# Designing a minibinder against a helical patch on an E. coli lyase

An exposed leucine marks this site on a lyase from Escherichia coli, lying where the second and third helices of a 66-residue minibinder come together on the target. All structures and binding outcomes here are computed predictions, and none has been measured.

The target sequence, which may be one domain of the enzyme: MSNTYQKRKASKEYGLYNQCKKLNDDELFRLLDDHNSLKRISSARVLQLRGGQDAVRLVIEFCSDKNYIRRDIGAFILGQIKICKKCEDNVFNILNNMALNDKSACVRATAIESTAQRCKKNPIYSPKIVEQSQITAFDKSTNVRRATAFAISVINDKATIPLLINLLKDPNGDVRNLA

The starting binder: SRREVLEAVKRRLEDIKPKSDYAKELYDIIKEFLEDAGDGRVSIYRLMMIVKLFNLLEQEVKEEEQ

Computed backbone of the complex, before any changes:
Amino acid sequence: MSNTYQKRKASKEYGLYNQCKKLNDDELFRLLDDHNSLKRISSARVLQLRGGQDAVRLVIEFCSDKNYIRRDIGAFILGQIKICKKCEDNVFNILNNMALNDKSACVRATAIESTAQRCKKNPIYSPKIVEQSQITAFDKSTNVRRATAFAISVINDKATIPLLINLLKDPNGDVRNLA
Amino acid sequence: SRREVLEAVKRRLEDIKPKSDYAKELYDIIKEFLEDAGDGRVSIYRLMMIVKLFNLLEQEVKEEEQ
């Protein structure tokens, strides 16, 4: 793929993000359902920066929607959206439940990464990442196991040693080729 | 670069002196993963896990010295 193609794509993505920064929250909420994935992600990132009770409430509703695309973007937003301290446990618990129980492997992987993002900012959740990883490190989905490796990498806990060894021996995790 | 990270970890591992059977076993496991990683053609995810495991070994050995 040529450098010119990559430069044009990067410029388009930067332009979309800057356009989304000018929108009010209601306009951003509508873009979360847009058919264009770049518009969905661009609006999601702006919502993460702004935070706010209405945005958090809507995103939590998305996390229980029948449509896995909504659950996925909801989990993505919850990983880094600004929230008040009293909301931290509820948001983490929603993400943790999705990481363990969502029927979609895509959603499980996103939720795992989002629990790790919350834990980076608030390390009190490290024991819950260890507990979650006891299950998700053995998920049938390669993407879920890779997300688990990311989550373990953001914590410093000796309890993760057996999980790390197991993930490093993963026969189907061709993580060598993701470089 | 990934090669530079791998070489740094290999060098630092030579200085680790584990005392307990557990730390010695972990040391050997990490050494095998580093040898299998070769000249840095590992994925970024595999490299992250090896580095994390090495850092946990360092912590284990430091605690043995106390």

That leucine is the target's L168, which forms a nonpolar stripe with I161, L164 and I165. The binder lays helix 3 along the stripe, with helix 2 beside it. The loop before helix 3 meets the target's V175 and R176, while the far end of the helix reaches the target's K158. Each mutant is made from the best design so far, and every swap is in the binder.

## Helix 3 and the loop before it

The binder's M49 nestles among the target's A149, L164, L167 and L168. A turn away, K52 lies against the target's S153 and L164 and hydrogen-bonds to the backbone of I155. Do M49H and K52W make a better, worse or equivalent binder?

A far worse one, by prediction. The mutant cannot be placed reliably on the target, so its contacts are unknown. Histidine brings polarity into a greasy spot, and tryptophan is much bulkier than lysine, so either swap could be responsible.

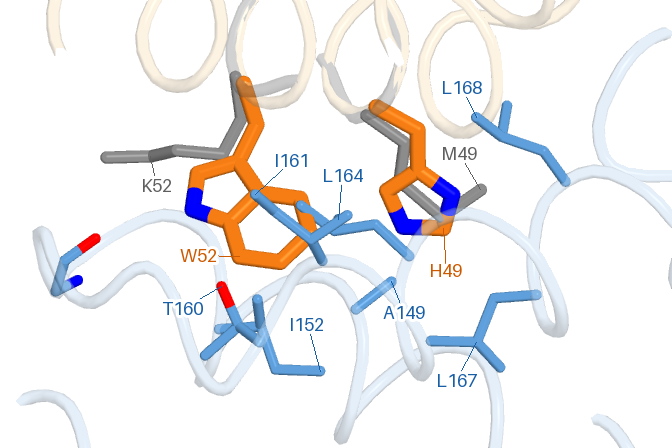
M49H and K52W are laid onto the earlier design's pose near target residues A149, I155, L164 and L168, with old side chains gray, new ones orange and the target's residues blue. Throughout, dashed lines are the polar contacts of just the one model drawn; some don't hold up in repeat predictions, and the text doesn't count them.

In the binder's loop, S43 hydrogen-bonds to the backbone of the target's V175 and pairs its own backbone with that of R176. Is binding weaker or stronger with S43I plus K52L, which replaces the lysine that reaches the target's I155?

Weaker, the modelling suggests, and no dependable arrangement emerges. Neither new side chain can form a hydrogen bond, so the mutant may lose polar anchors in both places.

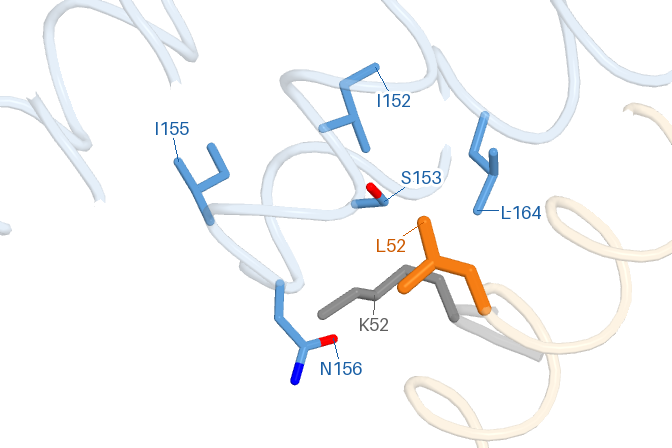
K52L is shown with target residues I152, S153, I155 and L164.

The binder's V42 only grazes the target's R176, whereas L56 rests against the target's K158 and I161. What would you expect from V42A with L56E?

Expect much weaker binding, with no clear prediction of how the binder sits. A charged glutamate beside the nonpolar I161 is a plausible cause, although the loop swap may also contribute.

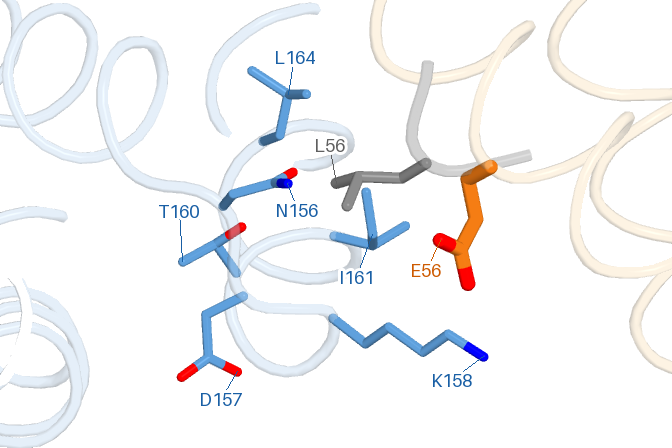
L56E is shown among target residues D157, K158, I161 and L164.

The binder's R46 leans on the target's L168 and hydrogen-bonds to its backbone. R46E reverses that charge, while L56Y puts a ring in place of the leucine facing the target's K158 and I161. Is this mutant worse at binding than the best design so far?

No, the two are predicted to be comparable. E46 forms a salt bridge with the target's R176. Y56 keeps the leucine's partners, adds the target's D157 and L164, and hydrogen-bonds to the D157 backbone. On helix 2, however, L26 loses the target's I161 and F33 loses K169. Gains and losses may cancel, and the starting design stays in place.

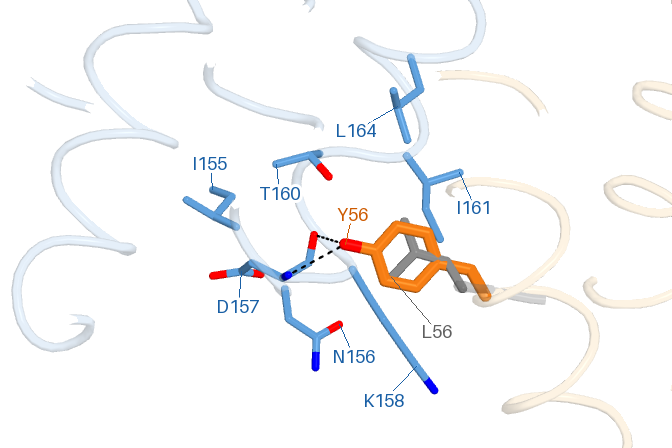
L56Y is shown with target residues D157, K158, I161 and L164.

## Around the target's stripe, from I161 to K169

The binder's F33 covers the target's L168 and K169 from helix 2, and I50 meets L168 from helix 3. Would a mutant with F33Y and I50V bind better or worse?

Far worse, according to the prediction, which leaves its position uncertain. Both swaps look mild, but the added hydroxyl may be costly to bury, and the shorter valine may leave a gap over L168.

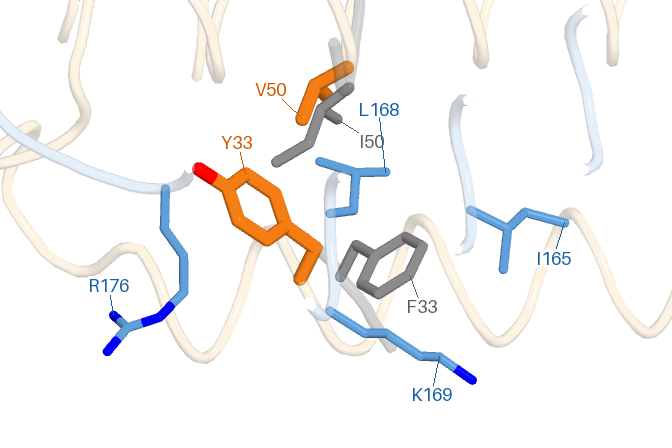
F33Y and I50V are shown near target residues I165, L168 and K169.

The binder's L53 sits among the target's I161, L164 and I165. Take L53I together with S43P, which replaces the serine bonded to the target's V175 and R176: is the binder better, worse or equivalent?

Much worse in the computation, with no trustworthy complex to inspect. Proline removes the hydroxyl and constrains the loop. Isoleucine is as greasy as leucine but branches closer to the backbone, so it may fit the stripe poorly. The two effects cannot be separated here.

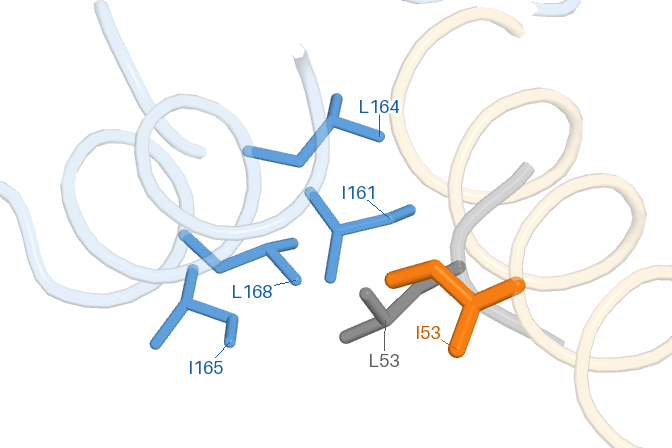
L53I is shown with target residues I161, L164, I165 and L168.

F33W enlarges the ring over the target's L168 and K169, and Q59E puts a charge on a residue that just brushes the target's N156. Is this binder weaker or stronger?

It is predicted to be far weaker, and its placement is unresolved. Tryptophan may be too large for the space beside L168, though the new glutamate could share the blame.

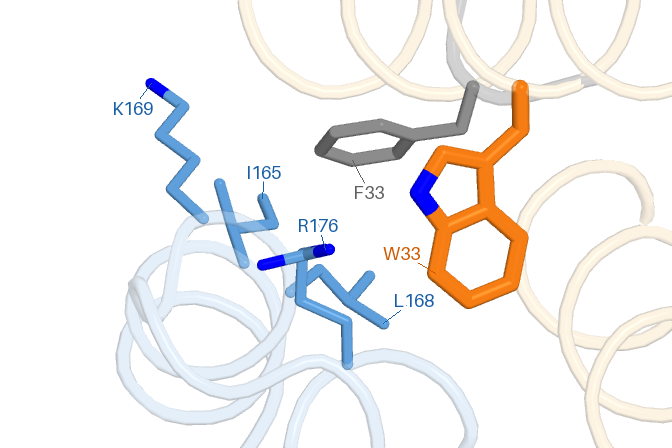
F33W is shown near target residues I165, L168 and K169.

F33T instead removes the ring that covers L168 and K169. It comes with E60W, replacing a glutamate that forms a salt bridge with the target's K158. What should you expect of the pair?

Expect weaker binding. T33 still touches L168 but no longer reaches K169, and the binder's I50 also loses L168. W60 lies against K158 without the salt bridge. Thinner coverage of L168 and the missing charge pair are both plausible costs.

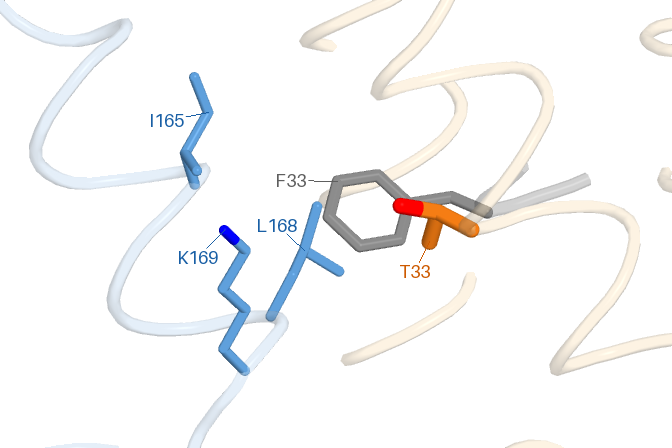
F33T is shown with target residues I165, L168 and K169.

The binder's M48 makes only glancing contact with the target's F150 and S153, while L53 is surrounded by the target's I161, L164 and I165. Is a mutant with M48L and L53R worse than the best design so far?

Yes, far worse by prediction, and no binding mode stands out. Burying arginine's charge in the nonpolar stripe seems the likelier problem, but M48L is not tested alone.

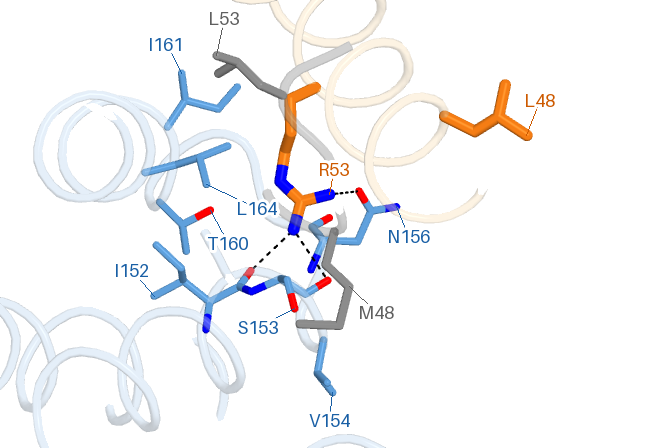
M48L and L53R are shown near target residues S153, I161 and L164.

## The flanks: K158, helix 2 and the loop

Near the end of helix 3, Q59 skims the target's N156 and E60 pairs with the charge of the target's K158. Would Q59M with E60Q bind better or worse than the best design so far?

Better, the modelling indicates. M59 now lies against K158, and Q60 both touches that lysine and hydrogen-bonds to it. Lysine has a long hydrocarbon stem beneath its charged tip, so a nonpolar neighbour and a polar one may suit it well together. Both swaps are carried forward.

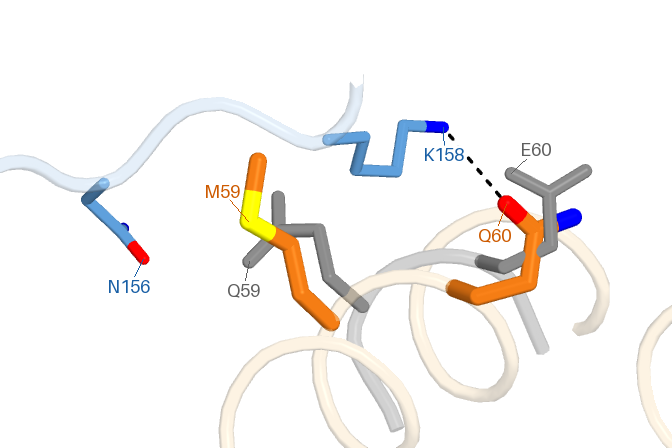
Q59M and E60Q are shown with target residues N156 and K158.

On helix 2, I29 touches the target's I165, next to where F33 meets L168 and K169. Do I29T and F33Y make the updated binder better, worse or equivalent?

Far worse is the computed result, and the contacts cannot be read with confidence. Each swap brings a hydroxyl to a largely nonpolar surface. Both mutants containing F33Y fare badly, which casts suspicion on tyrosine without isolating it.

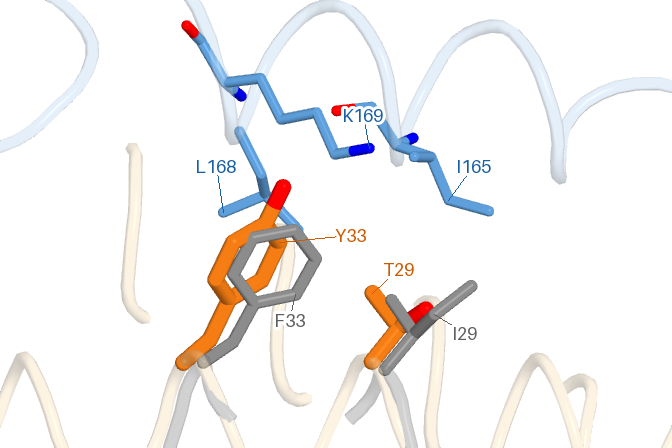
I29T and F33Y are laid onto the earlier design's pose beside target residues I165, L168 and K169.

Neither R41 in the binder's loop nor I44 at the start of helix 3 keeps a consistent contact with the target. Is binding weaker or stronger with R41G and I44A?

Stronger, by prediction. G41 and A44 also have no lasting target contact, but their neighbours change partners. S43 gains a hydrogen bond to the target's D174, and Y45 picks up the target's A149 and G173 while giving up L178. Glycine's flexibility and alanine's small size may let the loop and the first helical turn settle differently. Both swaps join Q59M and E60Q in the best design so far.

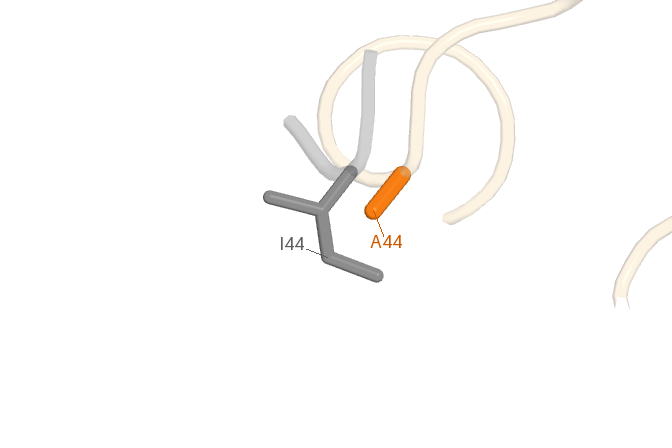
I44A is shown with no target residue close enough to be drawn.

## Along the face of helix 3

The binder's K52 still spans the target's S153 and L164 and bonds to the I155 backbone, while E63 forms a salt bridge with the target's K158. What would you expect from K52G with E63Q?

Binding is expected to weaken. G52 retains only a faint contact with S153, and Q63 trades the salt bridge for a hydrogen bond. The binder's L56 gains the target's D157, but S43 loses its bond to D174 and Y45 loses G173 and D174. Glycine leaves a hole and tends to loosen helices, which might explain changes so far away, though the lost charge may matter too.

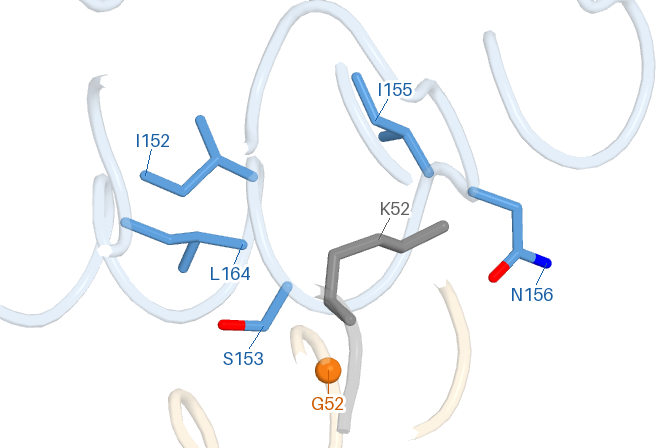
K52G is shown with target residues I152, S153, I155 and L164.

In the best design so far, M48 rests on the target's A149 and S153, and L53 remains among I161, L164 and I165. Is a mutant with M48S and L53F worse at binding?

Yes, it is modelled as much worse, with no reliable fit to the target. Serine probably gives up methionine's reach, and a rigid phenyl ring may crowd the space that leucine fills.

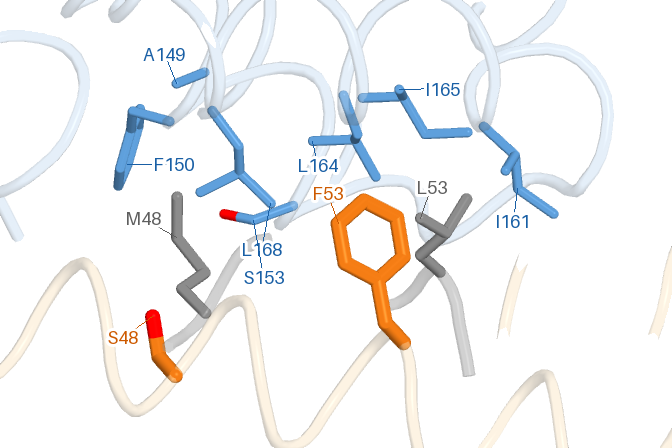
M48S and L53F are shown near target residues A149, S153, I161, L164 and I165.

L53V shortens the side chain facing the target's I161, L164 and I165, and M59N replaces the methionine lying against K158. Would this mutant bind better or worse than the best design so far?

Far worse, the prediction says, and where it would sit is unclear. Valine may fall short of the stripe and is less favorable in a helix, while asparagine offers K158 little nonpolar surface. Neither swap is kept.

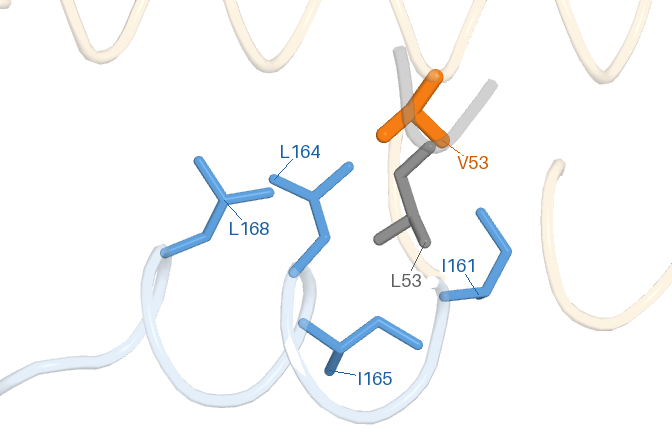
L53V is shown with target residues I161, L164, I165 and L168.

## The whole interface

The best design overall carries R41G, I44A, Q59M and E60Q. It is predicted to bind far better than the starting binder, and its interface is modelled with confidence.

Its sequence: SRREVLEAVKRRLEDIKPKSDYAKELYDIIKEFLEDAGDGGVSAYRLMMIVKLFNLLEMQVKEEEQ

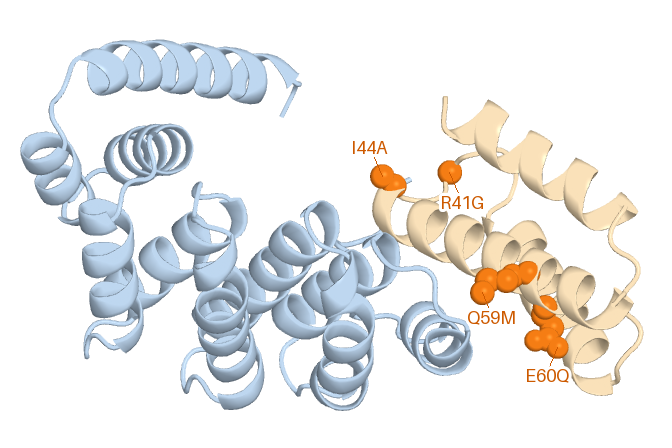
The final complex is shown with the target pale blue, the binder pale orange and the side chains that differ from the start as orange spheres.

## What this target wants from a binder

The predictions favor a closely fitted nonpolar face over the target's I161, L164, I165 and L168. The binder supplies it with L26, I29 and F33 on helix 2 and M49, I50, L53 and L56 on helix 3. Leucine at 53 and phenylalanine at 33 look especially worth keeping, since every mutant that replaces either is predicted to be weaker, although each also carries a second swap. Position 56 appears to accept tyrosine, at least alongside R46E.

Around that face, the predictions favor long side chains that combine surface contact with a hydrogen bond, as K52 does at the target's I155 backbone and R46 does at L168. For the target's K158, the favored combination is nonpolar M59, polar Q60 and acidic E63. At the other end, small residues at binder positions 41 and 44 go with S43 bonding to the target's D174 and the Y45 ring lying against R146, A149, G173 and D174.

The predictions argue against bringing charges or polar groups into the middle of the nonpolar face, changing the size or branching of its central side chains, and stripping binder positions 43 and 52 of their hydrogen-bonding groups.